The binder covered a largely hydrophobic surface of polyhydroxyalkanoic acid synthase from unclassified Deltaproteobacteria, where methionine-bearing loops lay beside a helical stretch of leucine, proline, phenylalanine and basic residues.

Target sequence: MPTLSRERVHNMSLDKAKETVEGIVEDVRQTYPMLVSNVEWNRDRTSAKVTGKMFKGDFTVNDTKVSIVLNLSLLAKPFMGKVEKRIDDKLVEYFG

Starting minibinder, 64 residues: MEKVLEFLSKLFRKIDPYFDDNPEIMSLYVDMLEEAEGKSEEEQFRIMRRYEKKLKRAIREANQ

Predicted starting complex, target first:
């Protein structure tokens, strides 16, 4: 299964970083509604599992870093480059 | 599996200019992948050929 992994240091408060990750997750849900079947947040909202039939995604945030791991269906491999670019652009847009 | 991925790669190159800006084209491509997931190679090609016709039509309409 193709895997995309990104990690980024942030200089925000944890509360602000959580809000930022929530914003990214919601943006993905709104932009690609056909891909996202479910979003589950843990209790303290430091981790989200974003799933659909073609992928599983894990977004996490702590005091210093945000992390994204995506596992895509093999059939989704031909558009993997577009997925990578979109994620990189969102990280820049939201975390700078 | 190599032949399936080659087909999908060639098809994606055709739809790539439209993918982010055309919800119908995006949905058709994703629907094709979801329907093909888990099928035999023969069934995957049947599904992909059917969706290719739909995608080509949608591209023509987008260019009008």
């Amino acid at each position: 299964m193709p895997t995309l992994s990104r990690e980024r240091v942030h200089n925000m408060s944890l509360d602000k970083a959580k809000e930022t990750v929530e914003g990214i997750v919601e943006d993905v849900r709104q932009t690609y509604p056909m891909l996202v079947s479910n979003v589950e947040w843990n209790r303290d909202r430091t981790s989200a599992k974003v799933t659909g039939k073609m992928f599983k995604g894990d977004f996490t945030v702590n005091d210093t870093k945000v992390s994204i791991v995506l596992n895509l269906s093999l059939l989704a491999k031909p558009f993997m480059g577009k997925v990578e670019k979109r994620i990189d652009d969102k990280l820049v847009e939201y975390f700078g | 599996m190599e032949k399936v991925l080659e087909f999908l790669s060639k098809l994606f190159r055709k739809i790539d200019p439209y993918f982010d800006d055309n919800p119908e084209i995006m949905s058709l491509y994703v629907d094709m992948l979801e329907e093909a997931e888990g099928k035999s190679e023969e069934e995957q090609f049947r599904i992909m050929r059917r969706y290719e016709k739909k995608l080509k039509r949608a591209i023509r309409e987008a260019n009008q």

Binder helix 1 lay mainly along the target's helical stretch, from L74 to K82, while helix 2 also reached the target loops carrying M34 and M54. All structures and outcomes here were computed predictions, untested by experiment.

## Variant 1: L33A

L33A, in binder helix 2, ranked lower than the starting design, which remained the template. Leucine had rested against target L75 and A76, and with alanine the binder could not be placed reliably. The shorter side chain probably gave up useful hydrophobic packing.

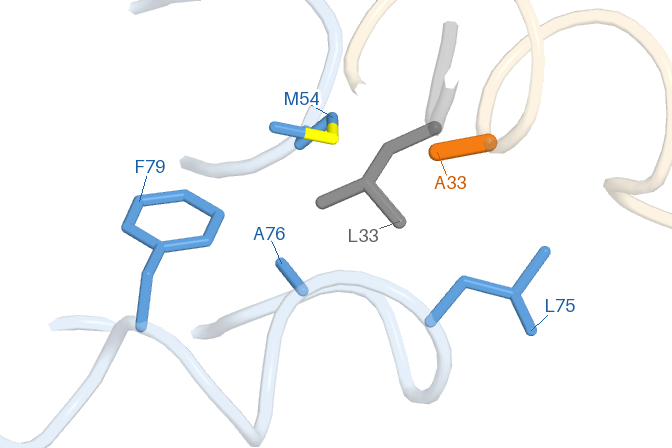
L33A, with the old side chain gray, the new one orange, and target M54, L75, A76 and F79 blue. Throughout, dashed lines are the polar contacts of just the one model drawn; the text goes by what most predictions agree on, which may be fewer bonds.

## Variant 2: Y29W and A36F

Together, Y29W and A36F in helix 2 were inferior by the score. Y29 had packed against target F79, while A36 had only grazed target L75. No dependable binding arrangement emerged. Either larger side chain might have crowded the interface.

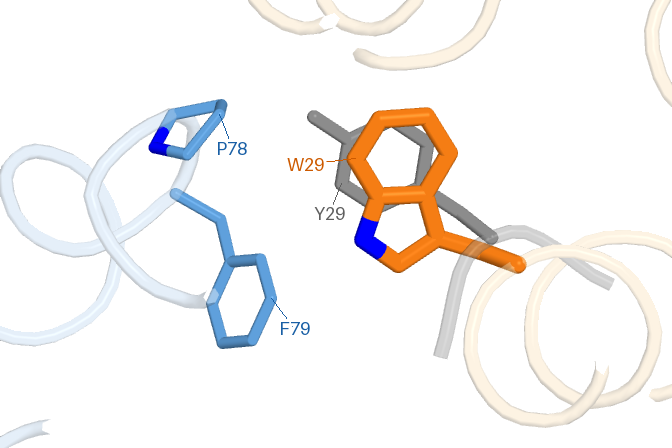
Y29W beside target P78 and F79.

## Variant 3: M26Q

M26Q in helix 2 ranked higher and became the template. Glutamine preserved methionine's packing against target Y32 and M34, reached L35, and formed a hydrogen bond to the target's T31 backbone. Binder F19 and D20 also gained packing nearby. An amide on a long side chain seemed to suit this mix of nonpolar surface and accessible backbone.

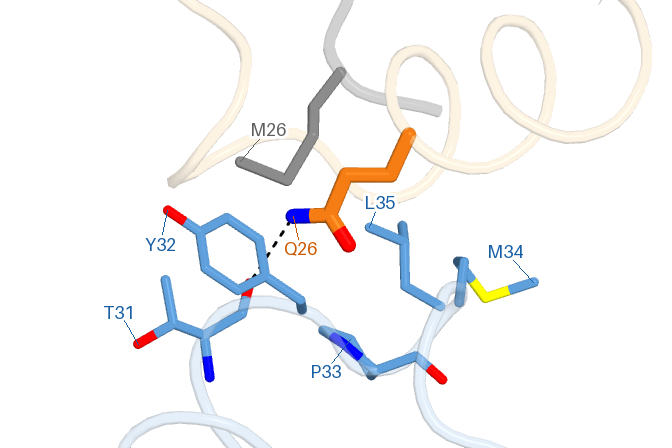
M26Q with target T31, Y32, P33, M34 and L35.

## Variant 4: L33A

On the new template, L33A ranked lower. Alanine retained target M54 and L75 but no longer reached A76. A new hydrogen bond from binder Y29 to the target's L75 backbone apparently did not make up for the missing bulk, and leucine stayed.

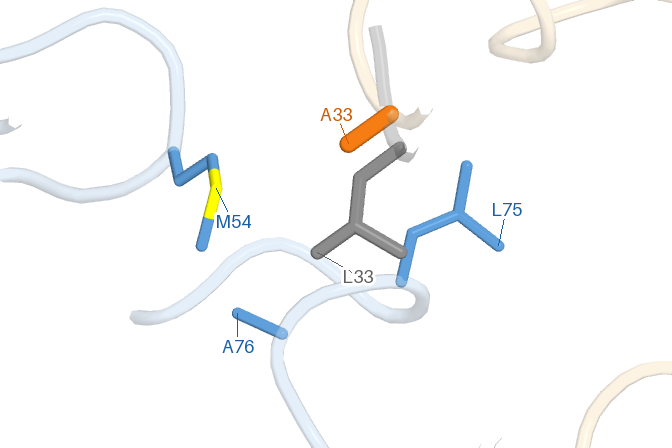
L33A against target M54, L75 and A76.

## Variant 5: F19Q and V30W

The pairing of F19Q and V30W was far inferior by the score. In helix 1, F19 had touched target Y32, L35, F79 and K82, whereas glutamine made no lasting contact. In helix 2, tryptophan kept valine's contacts with target L35 and M54, lost K53, and added M34, A76 and F79. Losing the phenyl ring was a plausible cost, but so was accommodating the tryptophan.

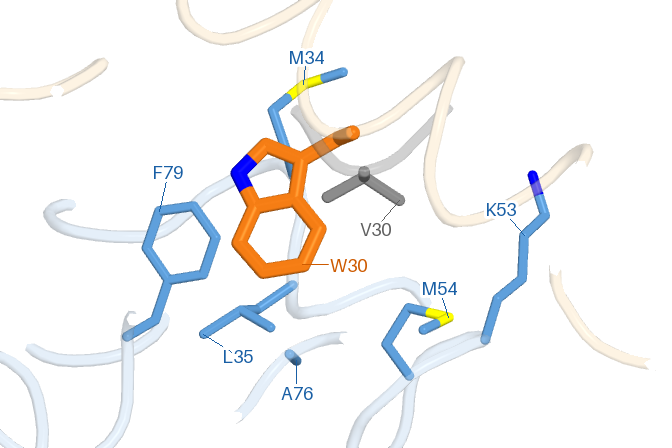
V30W among target M34, L35, K53, M54, A76 and F79.

## Variant 6: F12V and E34H

With F12V and E34H, the design ranked far lower. In helix 1, valine kept phenylalanine's packing against target P78 and F79 but lost K82. In helix 2, histidine still touched target K53, without glutamate's salt bridge. Binder F19 also lost its packing against target K82, and binder D20 its salt bridge there. Disruption around that lysine may have mattered, though neither substitution was tested alone.

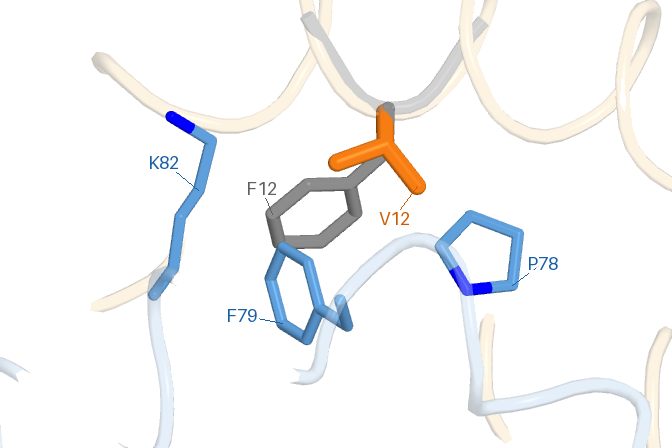
F12V near target P78, F79 and K82.

## Variant 7: P23L

P23L, early in helix 2, was superior by the score and was carried forward. Proline had contacted only target M34, while leucine covered P33 as well. The longer hydrophobic side chain probably buried more of this nonpolar loop.

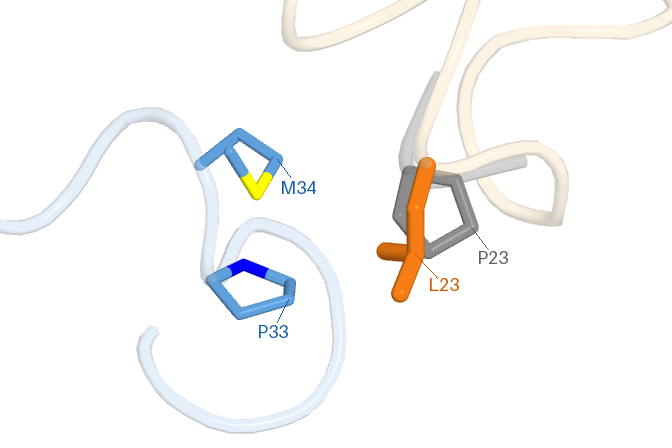
P23L beside target P33 and M34.

## Variant 8: D20S

D20S in helix 1 ranked below the template. Aspartate had hydrogen-bonded to target Y32 and formed salt bridges with K82 and R86. Serine, short and neutral, merely brushed target T31, Y32 and K82, suggesting that this basic patch favored a carboxylate.

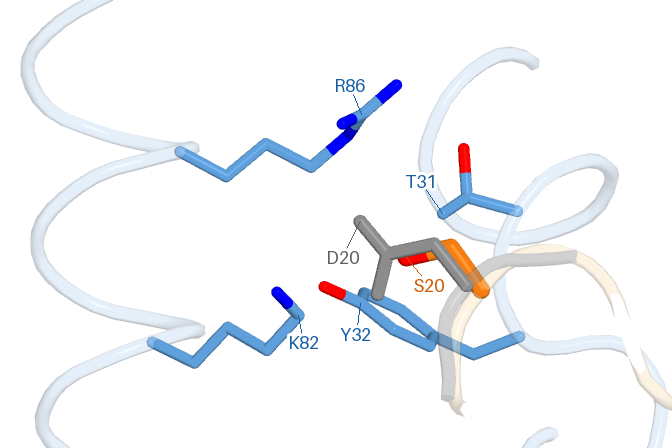
D20S with target T31, Y32, K82 and R86.

## Variant 9: F12D and Q26R

A variant combining F12D and Q26R ranked far lower, and its position on the target was uncertain. Aspartate put a charge where phenylalanine had met target P78, F79 and K82. Arginine replaced the glutamine that had bonded to the target's T31 backbone. Either charge could have been costly beside nonpolar surface.

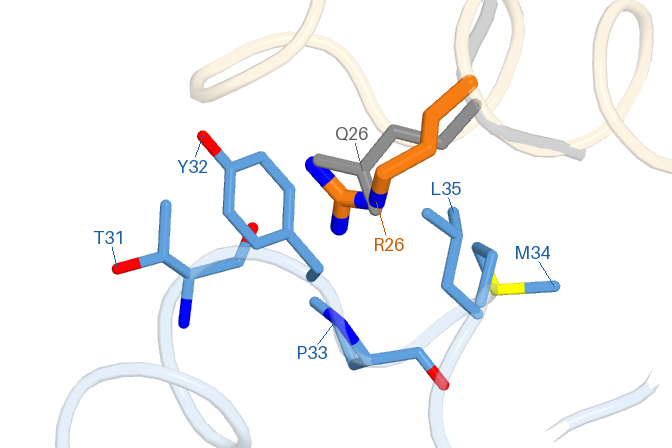
Q26R, overlaid on the earlier design's pose, with target T31 through L35.

## Variant 10: L5A and D16Q

L5A and D16Q, both in helix 1, proved inferior by the score. Alanine gave up leucine's contact with target L74, which binder M1 also lost. Glutamine lay against target K82 without aspartate's salt bridge. The losses of packing and charge pairing could not be weighed separately.

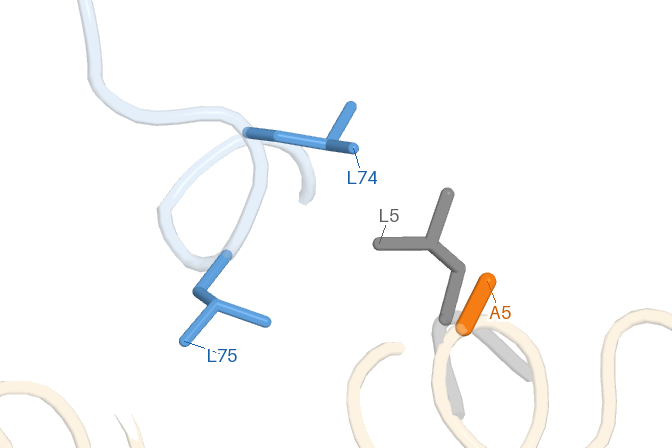
L5A near target L74 and L75.

## Variant 11: S9A

S9A in helix 1 ranked about level with the template and was not kept. Serine had packed against target P78, which alanine only skimmed, so that contact appeared to contribute little.

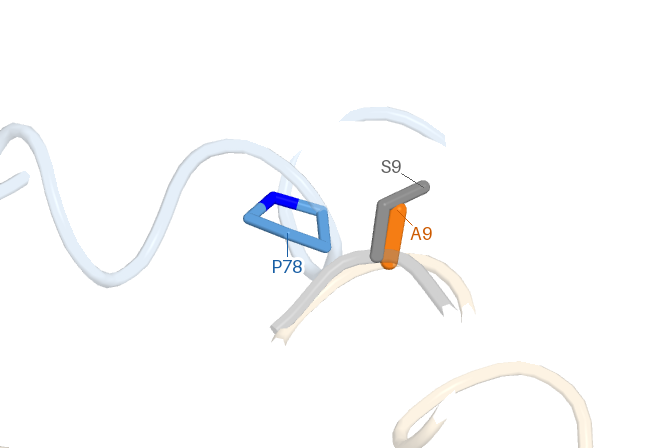
S9A beside target P78.

## Variant 12: D20L

By the score, D20L was far inferior. Leucine could supply neither aspartate's hydrogen bond to target Y32 nor its salt bridges to K82 and R86, and no reliable complex was predicted. A hydrophobic group beside these charges seemed less tolerable than the small, polar serine.

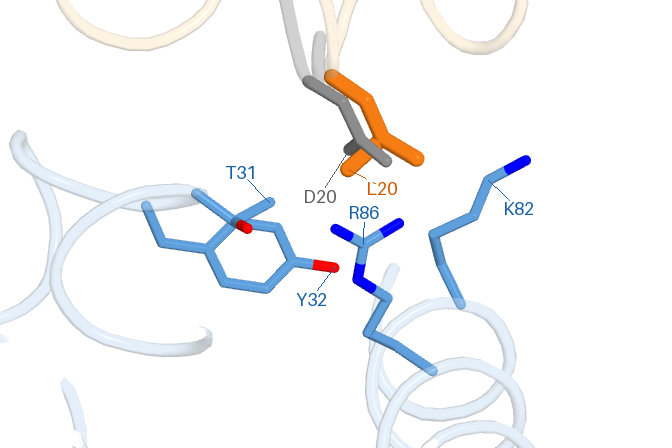
D20L with target T31, Y32, K82 and R86.

## Variant 13: E43T

E43T left the ranking essentially unchanged, and the template stood. Neither glutamate nor threonine made a persistent target contact from this helix 3 position, consistent with a site outside the interface.

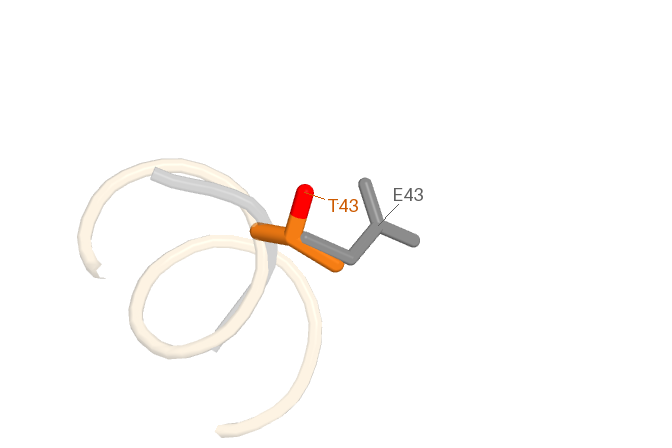
E43T, with no target residue close enough to draw.

## Variant 14: S27G and E34S

S27G with E34S ranked higher, and both helix 2 substitutions entered the template. Position 27 went from packing against target M34 to scarcely meeting it, and position 34 traded its salt bridge with target K53 for a glancing contact. These reduced contacts did not explain the gain, although the salt bridge was evidently dispensable here.

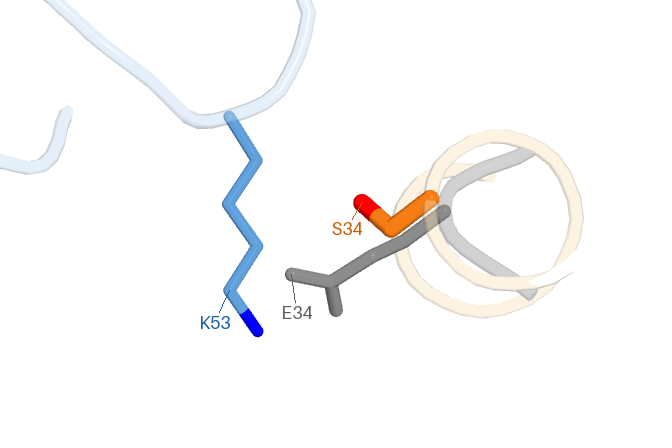
E34S beside target K53.

## Variant 15: L8K and Q26D

Introducing L8K and Q26D made the design far inferior by the score, with no trustworthy placement on the target. In helix 1, L8 had covered target L75. Q26 had hydrogen-bonded to the target backbone at T31 and M34. Lysine brought charge to a hydrophobic contact, while aspartate lacked glutamine's reach and hydrogen bond donor; either could have been responsible.

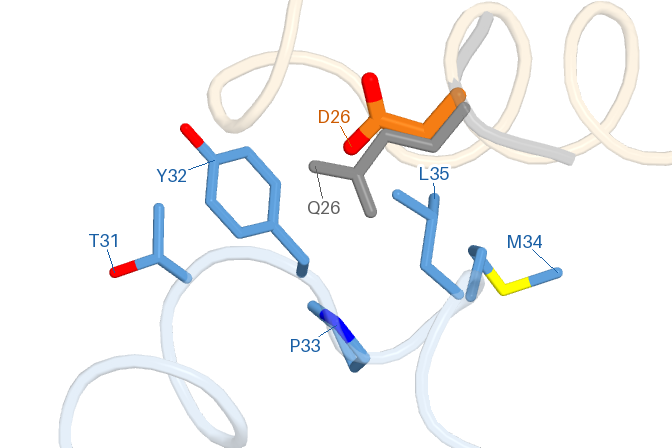
Q26D, superimposed on the earlier design's pose, with target T31 through L35.

## Variant 16: L33A

L33A again ranked lower than its template. As in variant 4, alanine held target M54 and L75 but lost A76, while binder Y29 gained a hydrogen bond to the target's L75 backbone. The same outcome on three templates suggested that this site needed leucine's bulk.

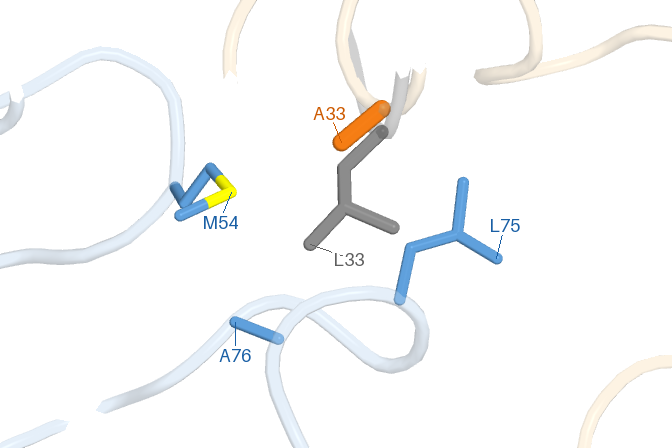
L33A facing target M54, L75 and A76.

## Variant 17: L5Y and F12A

The helix 1 pair L5Y and F12A was superior by the score and became the template. Leucine had touched only target L74, whereas tyrosine also hydrogen-bonded to its backbone and extended across K77 and P78. Alanine kept target F79 and K82 but lost P78, which binder L8 picked up. Binder D16 and D20 lost their salt bridges to target K82, and D16 gained a backbone hydrogen bond with target R86. Tyrosine's reach, room freed by alanine, or both may have helped.

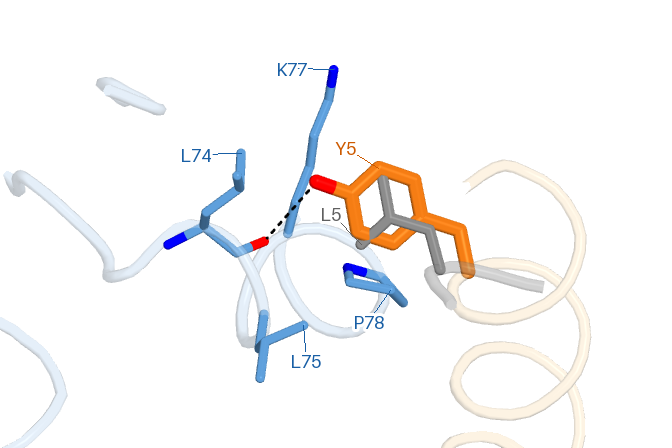
L5Y with target L74, L75, K77 and P78.

## Variant 18: D20Q

D20Q ranked far below the template. Glutamine still lay against target T31 and Y32 but lost the hydrogen bond to Y32 and the salt bridge to R86. New salt bridges from binder D16 and D31 to target K82 and K53, respectively, did not compensate. As with serine and leucine, the missing carboxylate was the likely cause.

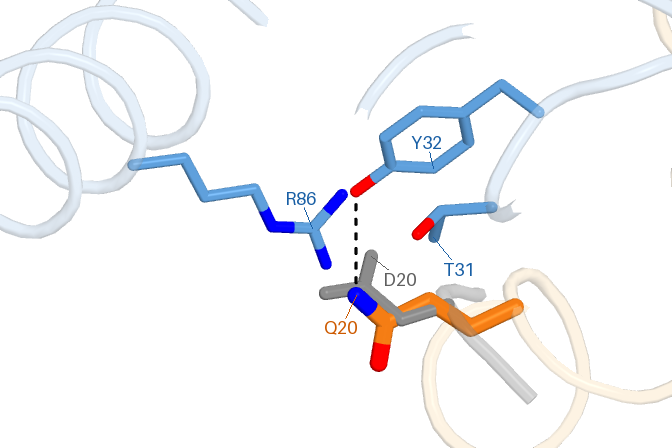
D20Q near target T31, Y32 and R86.

## Variant 19: Y5V

Y5V was far inferior by the score, so tyrosine stayed. Valine only grazed target P78, losing the L74 backbone hydrogen bond and the packing against L74 and K77. Binder D16 also lost its backbone hydrogen bond with target R86. This single substitution showed that tyrosine mattered in this template, probably through both its ring and its hydroxyl.

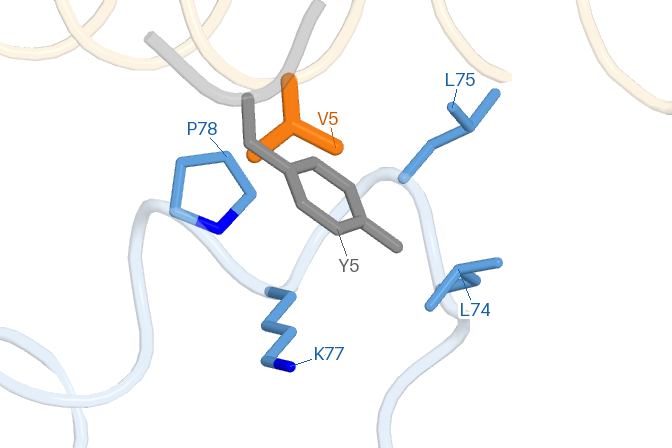
Y5V with target L74, L75, K77 and P78.

## The final design and the target's preferences

Variant 17 was the best overall and ranked far higher than the start. It carried L5Y, F12A, P23L, M26Q, S27G and E34S, and its interface was predicted with confidence.

Final sequence: MEKVYEFLSKLARKIDPYFDDNLEIQGLYVDMLSEAEGKSEEEQFRIMRRYEKKLKRAIREANQ

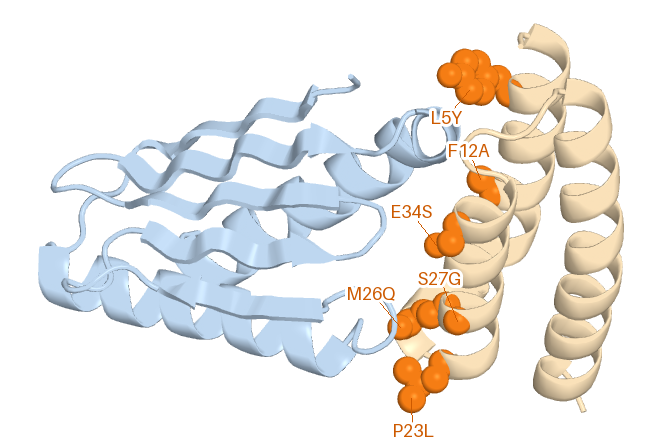
The final complex, with the target pale blue, the binder pale orange, and side chains that differ from the start as orange spheres.

The predictions favored hydrophobic coverage anchored by a few well-placed polar groups. On binder helix 1, that meant tyrosine at position 5, spanning target L74, K77 and P78, and aspartate at 20, pairing with target Y32 and R86. On helix 2, it meant leucine at 23 over target P33 and M34, glutamine at 26 reaching the target's T31 backbone, and leucine at 33 against target M54, L75 and A76. Binder L8, F19, Y29 and V30 completed the nonpolar face, although they were changed only in paired substitutions.

The predictions disfavored shrinking binder position 5 or 33 and removing the carboxylate at 20. Less certainly, because the evidence came from pairs, they disfavored charges at 8, 12 and 26, a polar residue at 19, and bulkier aromatics at 29, 30 and 36. Position 12 could be small alongside Y5, and position 34 did without its salt bridge alongside G27, so more contact did not always mean a better predicted design.